# Fitting a nanobody to aminopyrimidine aminohydrolase

Our nanobody covers a mostly helical surface of aminopyrimidine aminohydrolase from Chloroflexota, where glutamates and arginines mingle with serines, a histidine and several hydrophobic side chains. All structures and binding changes here are computed, not measured.

Target sequence: MSTKEFSDQLKAEAQVIWEAIFSHPFLEAIQHGTLPKSQFSNYLCQDYHYLEGFARSAALLLARAEDPISLRLLSKRILTPVERSFHSHLFELLNLDLEVVEQVQSKPTNLAYVNHMLVTASLGEGIGEGAAALLPCPWTYHELGKRLPKNSRNPNLPEAFREWIDFYDQGFLTESVRAWRELVDTAAITAGPLQLARMRKAFLTSCYYEFLFWEMAWQEEEWPTLNQ

Starting nanobody: QVQLQESGGGLVQAGGSLRLSCAASGIIDEDAAIAWYRQTPGKQRERIAIIIFRVNKFYVDSVKGRFTISRDDAKNTMYLQMNSLIPEDTAVYYCNLRYEYFRYREDFWGRGTQVTVSS

The predicted pose of the binder on its target:
Amino acid sequence: MSTKEFSDQLKAEAQVIWEAIFSHPFLEAIQHGTLPKSQFSNYLCQDYHYLEGFARSAALLLARAEDPISLRLLSKRILTPVERSFHSHLFELLNLDLEVVEQVQSKPTNLAYVNHMLVTASLGEGIGEGAAALLPCPWTYHELGKRLPKNSRNPNLPEAFREWIDFYDQGFLTESVRAWRELVDTAAITAGPLQLARMRKAFLTSCYYEFLFWEMAWQEEEWPTLNQ
Amino acid sequence: QVQLQESGGGLVQAGGSLRLSCAASGIIDEDAAIAWYRQTPGKQRERIAIIIFRVNKFYVDSVKGRFTISRDDAKNTMYLQMNSLIPEDTAVYYCNLRYEYFRYREDFWGRGTQVTVSS
């Protein structure tokens, strides 16, 4: 008897990296209001571009899906990513022009993460590898939302930070996580040992990229400046 | 294309309440963001309340706890319940409907309704 889904095993294997994600200094600085607004803005610009790559990766999986449930779930992720309207709301609070945001270049870590998802979605044996690569994004944010203080009404928090915290605290990713876990768990039922290993690698790689995404924002990663 | 019409404004004493309504000419897509703005003379239009993804509500500090934004999908109508009004709430109130898909963004605006709060 097995009462544990494959995605439960993946979460267990990622425990150490997830704790590093949830305890990241960038997230602490948001909650305490000590993060410079420009650094928060730069993170949001990167996340804005990341989500376009996420949606394109989901579209590649949609093109390869063979069942009606997967088609329905994936199509919702392409047209109206949950965070897009929220990003626009926050950009307005931060006085960021969306046209300027759209011109921001993805940093090296962001590009690598998006390329990992695109390649895995395109070249996986089935949709299982890509689904495993895309699952950590909504799942770690969902779990982060559970850890955010519900009663933290720090009067020194910038409005954008409070709204960011309140947005993820509301559990809006519950359905998304259920959907992505279903995609992964269903694919795992018929996966051979090599595909299961690729799914595991894809999931864990994305978990490391989630941590690195916070590091990118915290260390203010840039493309190298070559002297002239 | 989509037409928005506000109603429910008017003159009210400080401490009073008003409920603004905004009727849409068609079905409001679940993906649309729904907001109320206000504008006082000589100032830029300010967004004071927004619903994102049907249920996620955000308010500026000056109205939080006093105003409530809501939507009624069966009637294609959004509302702003305004309680504990103060003279500083005097403004023209506009409803807004915004569609966003990737890089596509389109706003629809109502014509506005005057709210005047007398001391």
């Amino acid at each position: 008897m097995s009462t544990k889904e494959f995605s439960d095993q993946l979460k267990a294997e990622a425990q150490v990296i997830w704790e590093a994600i949830f305890s990241h200094p960038f997230l602490e600085a948001i909650q305490h209001g000590t993060l410079p607004k420009s650094q928060f803005s730069n993170y949001l610009c990167q996340d804005y571009h990341y989500l376009e790559g996420f949606a394109r990766s989901a579209a590649l999986l949609l093109a390869r899906a063979e069942d009606p449930i997967s088609l329905r779930l994936l199509s919702k992720r392409i047209l109206t990513p949950v965070e897009r309207s929220f990003h626009s709301h926050l950009f307005e609070l931060l006085n960021l022009d969306l046209e300027v945001v759209e011109q921001v270049q993805s940093k090296p870590t962001n590009l690598a993460y998006v390329n990992h998802m695109l390649v895995t979605a395109s070249l996986g044996e089935g949709i299982g590898e890509g689904a495993a690569a895309l699952l950590p994004c909504p799942w770690t944010y969902h779990e982060l939302g559970k850890r955010l203080p519900k009663n933290s009404r720090n009067p020194n928090l910038p409005e954008a930070f409070r709204e960011w915290i309140d947005f993820y605290d509301q559990g809006f990713l519950t359905e998304s996580v259920r959907a992505w876990r279903e995609l992964v768990d269903t694919a795992a039922i018929t996966a051979g040992p090599l595909q299961l290993a690729r799914m595991r690698k894809a999931f864990l790689t994305s978990c490391y990229y989630e941590f690195l995404f916070w590091e990118m924002a915290w260390q203010e990663e840039e493309w190298p400046t070559l002297n002239q | 294309q989509v037409q928005l019409q506000e109603s429910g404004g008017g003159l009210v004493q400080a401490g009073g309440s008003l409920r603004l309504s905004c009727a849409a000419s068609g079905i409001i897509d679940e993906d649309a963001a729904i907001a109320w703005y206000r504008q006082t003379p000589g100032k830029q239009r300010e967004r004071i309340a927004i619903i994102i993804f049907r249920v996620n509500k955000f308010y500026v500090d000056s109205v939080k706890g006093r105003f409530t934004i809501s939507r009624d999908d069966a009637k294609n109508t959004m509302y702003l319940q305004m309680n504990s009004l103060i003279p500083e709430d005097t403004a023209v109130y506009y409803c807004n409907l915004r569609y966003e898909y990737f890089r596509y963004r389109e706003d629809f605006w109502g014509r506005g309704t005057q709210v005047t709060v007398s001391s």

Residues are numbered sequentially along each chain, not by an antibody scheme. Every substitution is made in the nanobody, on the current lead: the best design so far, initially the starting one.

## Glu100→Asp

Problem: Glu100, in the CDR3 loop, hydrogen-bonds to target Ser88. Would aspartate be expected to raise or lower binding?

Solution: Lower it, most likely. No reliable pose emerges, but since the charge is unchanged, the shorter side chain may simply lack reach.

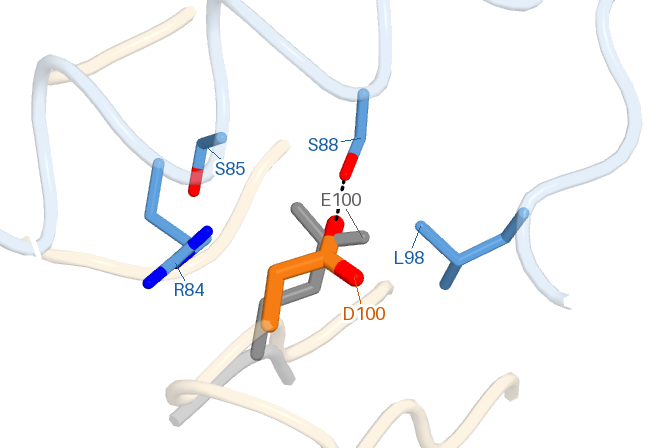
Glu100→Asp near target Arg84, Ser85 and Ser88, with the old side chain gray, the new one orange and target residues blue. Each close-up shows one of several predicted models, with close polar atoms joined by dashes; the discussion ignores those that don't recur across predictions.

## Ile50→Tyr + Tyr59→Phe

Problem: In CDR2, Ile50 grazes target His89, and Tyr59 brushes target Glu159 and Glu163. Should this variant be considered a downgrade?

Solution: Yes, a predicted downgrade. Its placement is too uncertain to show whether the added ring or the missing hydroxyl matters.

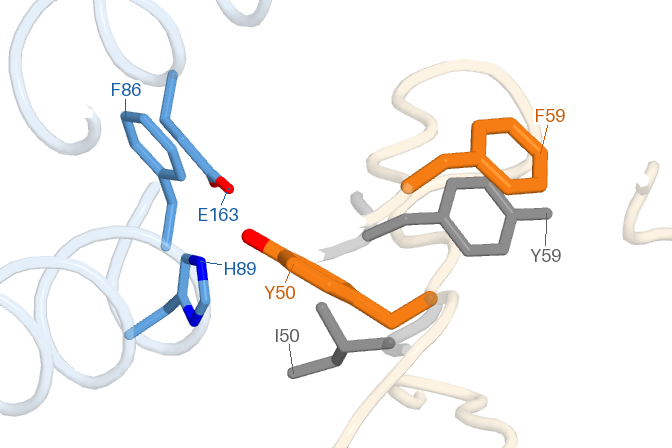
Ile50→Tyr + Tyr59→Phe with target Phe86, His89 and Glu163.

## Asn56→Lys + Phe58→Gly

Problem: Both CDR2 residues rest on target Phe167, and Phe58 also meets target Phe86, His89 and Glu163. Can this variant out-bind the current lead?

Solution: No, it is predicted to fall short, and has no dependable pose. Losing aromatic packing is a plausible cause, though the lysine may contribute.

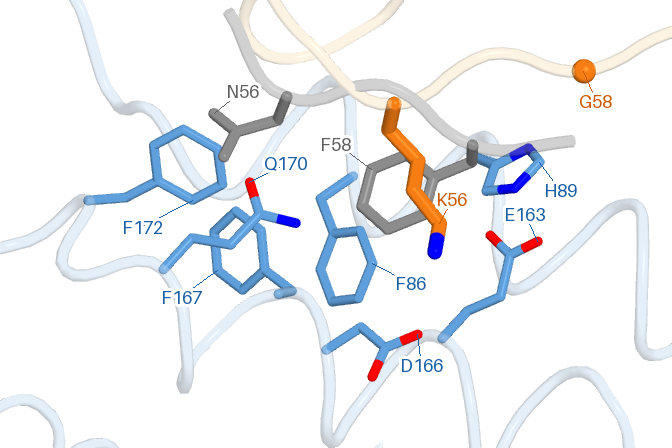
Asn56→Lys + Phe58→Gly with target Phe86, His89, Glu163 and Phe167.

## Phe102→Leu

Problem: Phe102 in CDR3 lies against target Ala55 and Ile78. Is the leucine variant a stronger binder?

Solution: Yes, stronger by prediction, and it becomes the current lead. Leu102 contacts target Glu52 and Ala55, and its backbone hydrogen-bonds to target Arg84. Neighbouring Tyr101 picks up target Pro81. A smaller hydrophobic group may let the loop settle better.

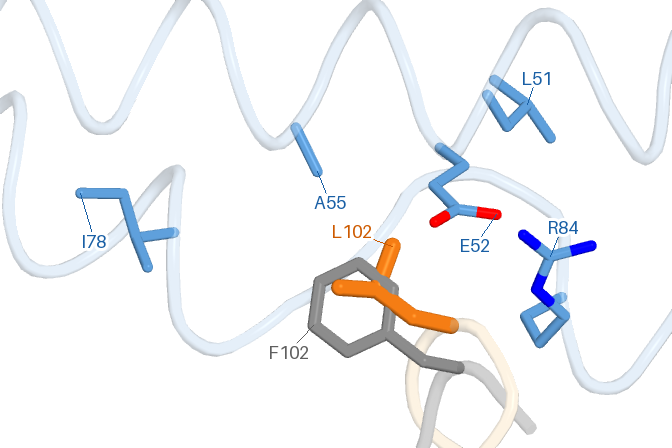
Phe102→Leu with target Glu52, Ala55, Ile78 and Arg84.

## Arg54→Leu + Glu100→Lys

Problem: Arg54 in CDR2 has no lasting contact, while Glu100 bonds to target Ser88. Would these substitutions be expected to raise or lower binding?

Solution: Lower it sharply, most likely. There is no trustworthy pose. Reversing the charge near target Arg84 could be costly, but the leucine's share is unknown.

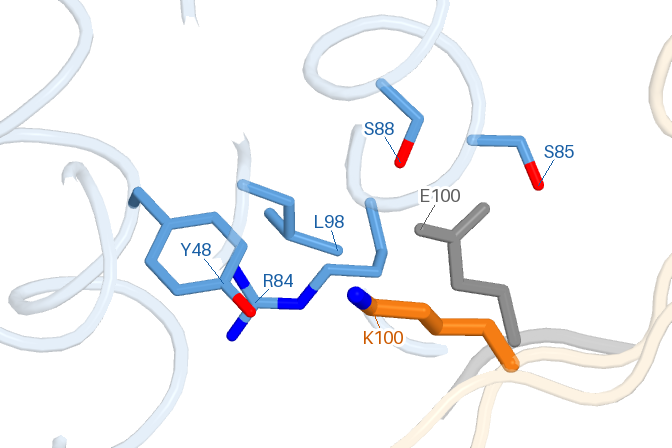
Glu100→Lys, laid onto the earlier design's pose, near target Arg84, Ser85 and Ser88.

## Asp31→Asn + Phe53→Gly

Problem: Asp31 in CDR1 touches target Thr80, and Phe53 in CDR2 now leans on target Phe172. Is this variant a downgrade?

Solution: No, a large predicted upgrade, and both substitutions carry forward. Asn31 meets target Pro81, while Gly53 only skims target Val82. Nanobody Ile52 gains target Val82, and nanobody Leu102 trades target Glu52 for Leu79. Removing the ring may let neighbours seat better, although neutralizing Asp31 could also help.

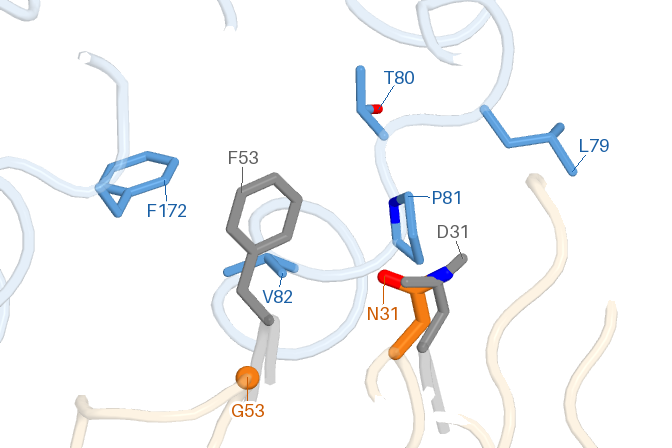
Asp31→Asn + Phe53→Gly with target Thr80, Pro81, Val82 and Phe172.

## Leu102→Arg

Problem: Leu102 touches target Ala55 and Leu79, with its backbone bonded to target Arg84. Can the arginine variant out-bind the current lead?

Solution: No, the prediction is a tie, so leucine stays. Arginine keeps those contacts, adding a salt bridge to target Glu52 and hydrogen bonds to the target backbone at Ile78 and Leu79. Repulsion from nearby target Arg56 may cancel the gains.

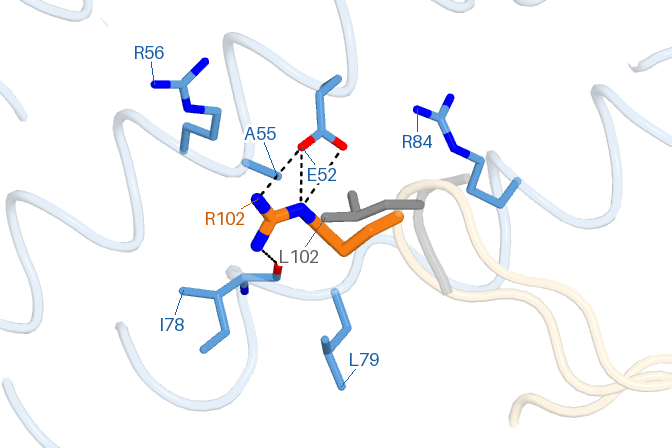
Leu102→Arg with target Glu52, Arg56, Ile78 and Leu79.

## Arg105→Met

Problem: Arg105 in CDR3 hydrogen-bonds to target Ser88 and forms a salt bridge with target Glu92. Should we expect methionine to raise or lower binding?

Solution: Lower it, most likely. Met105 finds no stable partner, though nanobody Asn31 gains target Val82. An uncharged side chain cannot replace arginine's polar bonds, which probably explains the loss.

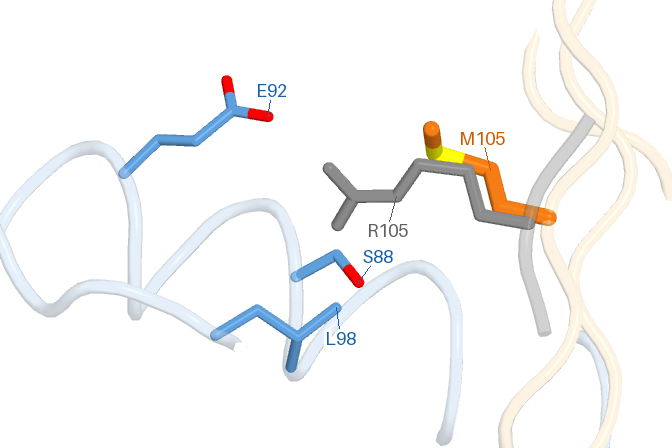
Arg105→Met with target Ser88, Glu92 and Leu98.

## Arg103→Trp + Arg105→Leu

Problem: These CDR3 arginines pair with target Glu52 and Glu92, respectively. Should the variant count as a downgrade?

Solution: Yes, a large computed downgrade. Trp103 merely brushes target Glu52 and Arg56, and Leu105 makes no persistent contact. Nanobody Leu102 also loses target Leu79 and Arg84. Hydrophobic bulk seems a poor substitute for charge here.

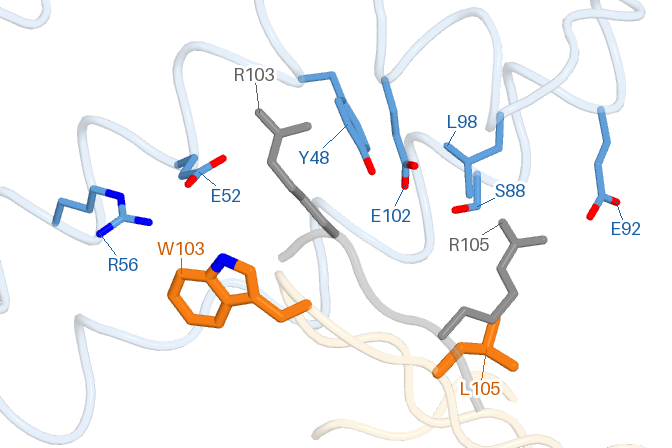
Arg103→Trp + Arg105→Leu with target Glu52, Arg56, Ser88 and Glu92.

## Val55→Asn + Asn56→Ile

Problem: In CDR2, Val55 grazes target Gln170 and Asn56 rests on target Phe167. Is this variant a stronger binder than the current lead?

Solution: Yes, it is modelled as stronger and takes over. Asn55 holds no steady contact, but Ile56 spans target Phe167, Gln170 and Phe172, while nanobody Phe58 leaves target Phe167. Isoleucine plausibly suits this aromatic patch, though neither substitution is tested alone.

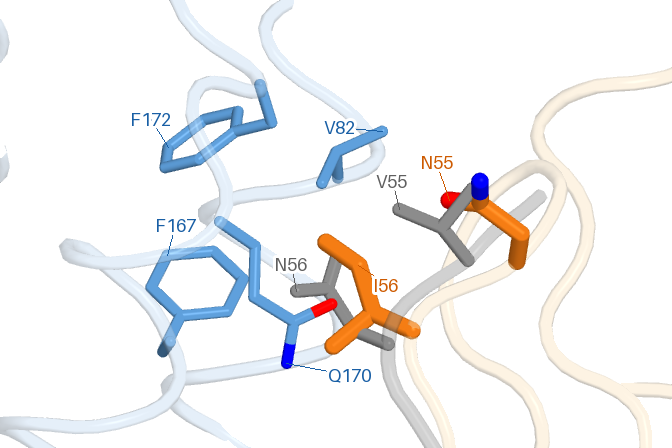
Val55→Asn + Asn56→Ile with target Phe167, Gln170 and Phe172.

## Gly53→Leu + Tyr101→His

Problem: Gly53 lightly touches target Val82, as Tyr101 in CDR3 does target Leu79. Would this pair be expected to raise or lower binding?

Solution: Lower it greatly, most likely. Leu53 reaches target Val82, Phe167 and Phe172, His101 skims target Thr80 and Arg84, and polar bonds appear elsewhere. Yet nanobody Asn31, Ile52 and Leu102 lose target Pro81, Val82 and Leu79, respectively. Either substitution may be unseating the loops.

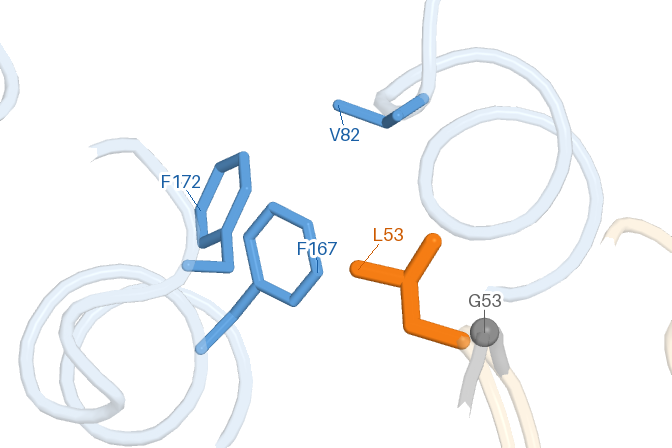
Gly53→Leu with target Val82, Phe167 and Phe172.

## Tyr59→Ile

Problem: Tyr59 only just reaches target Glu159. Is isoleucine a downgrade?

Solution: No, essentially a lateral move by prediction, and the current lead stays. Ile59 has no regular partner, suggesting a peripheral position. Nanobody Phe58 regains target Phe167 and framework Asp61 pairs with target Arg162, without evident benefit.

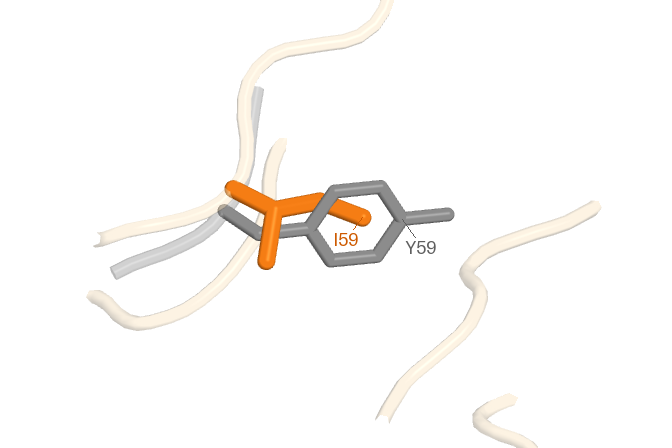
Tyr59→Ile, with no target residue close enough to draw.

## Glu100→Tyr + Arg103→Lys

Problem: Glu100 lies along target Arg84 and Ser85 and bonds to target Ser88. Arg103 pairs with target Glu52, near target Arg56. Can this variant out-bind the current lead?

Solution: No, it is expected to fall short. Tyr100 keeps the same partners, but Lys103 touches target Glu52 without a salt bridge. Nanobody Ile52 and Leu102 lose target His89 and Ala55, respectively. The missing bridge or tyrosine's bulk could be responsible.

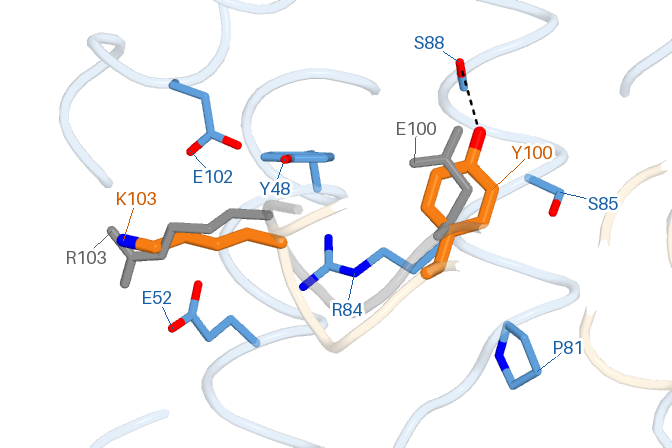
Glu100→Tyr + Arg103→Lys with target Glu52, Arg84, Ser85 and Ser88.

## Ile52→Val + Arg103→Pro

Problem: Ile52 in CDR2 nestles among target Val82, Ser85, Phe86 and His89, while Arg103 holds target Glu52. Is this variant a stronger binder?

Solution: No, it is predicted to be far weaker. Val52 misses target His89, Pro103 only grazes target Glu102, and nanobody Leu102 loses target Ala55, Leu79 and Arg84. Proline removes the charge and may distort CDR3, though valine may share the blame.

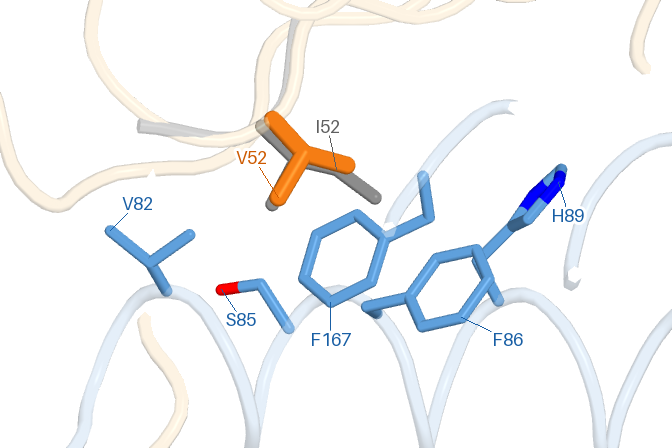
Ile52→Val with target Val82, Ser85, Phe86 and His89.

## Gly53→Glu

Problem: Gly53 makes only glancing contact with target Val82. Would glutamate be expected to raise or lower binding?

Solution: Lower it, most likely. Glu53 presses on target Val82, and nanobody Ile52 loses target His89, despite gains at nanobody Phe58 and Asp61. This hydrophobic spot probably tolerates the added size or charge poorly.

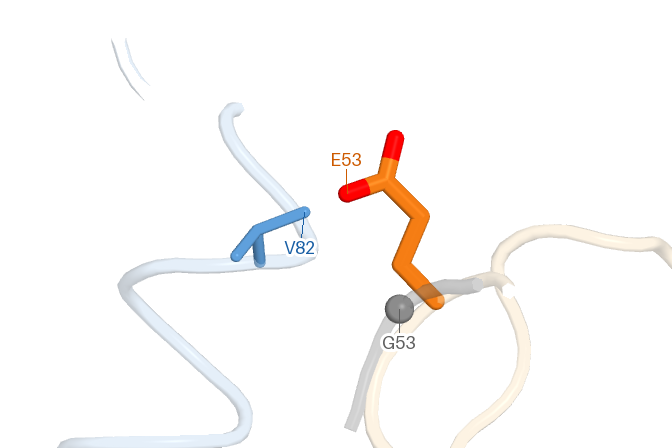
Gly53→Glu beside target Val82.

## Asn31→Ser

Problem: Asn31 sits against target Pro81. Should serine be considered a downgrade?

Solution: No, a predicted lateral move, so asparagine stays. Ser31 keeps the contact, although nanobody Leu102 loses target Ala55. Either small, neutral side chain seems adequate.

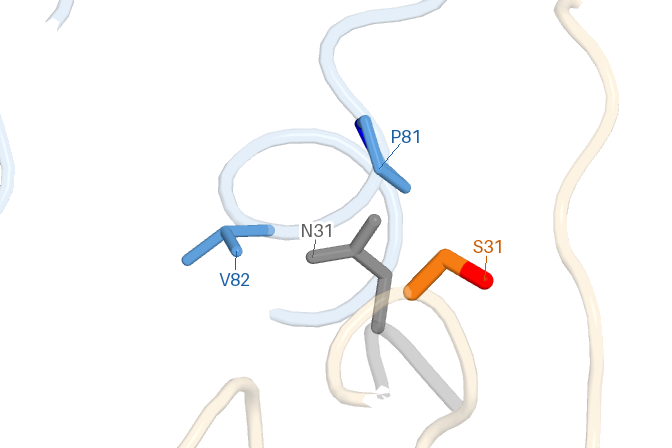
Asn31→Ser with target Pro81 and Val82.

## What does this target want?

The best design carries Asp31→Asn + Phe53→Gly + Val55→Asn + Asn56→Ile + Phe102→Leu. It is predicted to bind far better than the start, with moderate confidence in the modelled interface.

Final nanobody: QVQLQESGGGLVQAGGSLRLSCAASGIIDENAAIAWYRQTPGKQRERIAIIIGRNIKFYVDSVKGRFTISRDDAKNTMYLQMNSLIPEDTAVYYCNLRYEYLRYREDFWGRGTQVTVSS

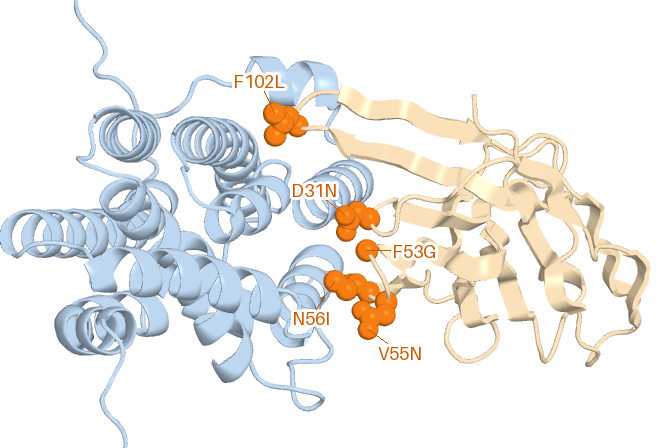
The final complex, with the target pale blue, the nanobody pale orange and substituted side chains as orange spheres.

In CDR2, the predictions favor hydrophobic packing: Ile52 and Phe58 against target Phe86 and His89, and Ile56 against target Phe167 and Phe172. Glycine appears best of the residues tried at 53, while a small, neutral residue at 31 in CDR1 suits target Pro81.

In CDR3, they favor leucine over phenylalanine at 102, flanked by long, charged side chains. Glu100 reaches target Ser88, Arg103 pairs with target Glu52, and Arg105 joins nanobody Arg47 and Arg98 around target Glu92.

They argue against shortening Glu100, exchanging Arg103 or Arg105 for uncharged residues, and restoring bulk at 53, though several of these lessons rest on paired substitutions. Extra contacts alone do not guarantee better predicted binding, especially when they bring like charges together or cost neighbouring residues their packing.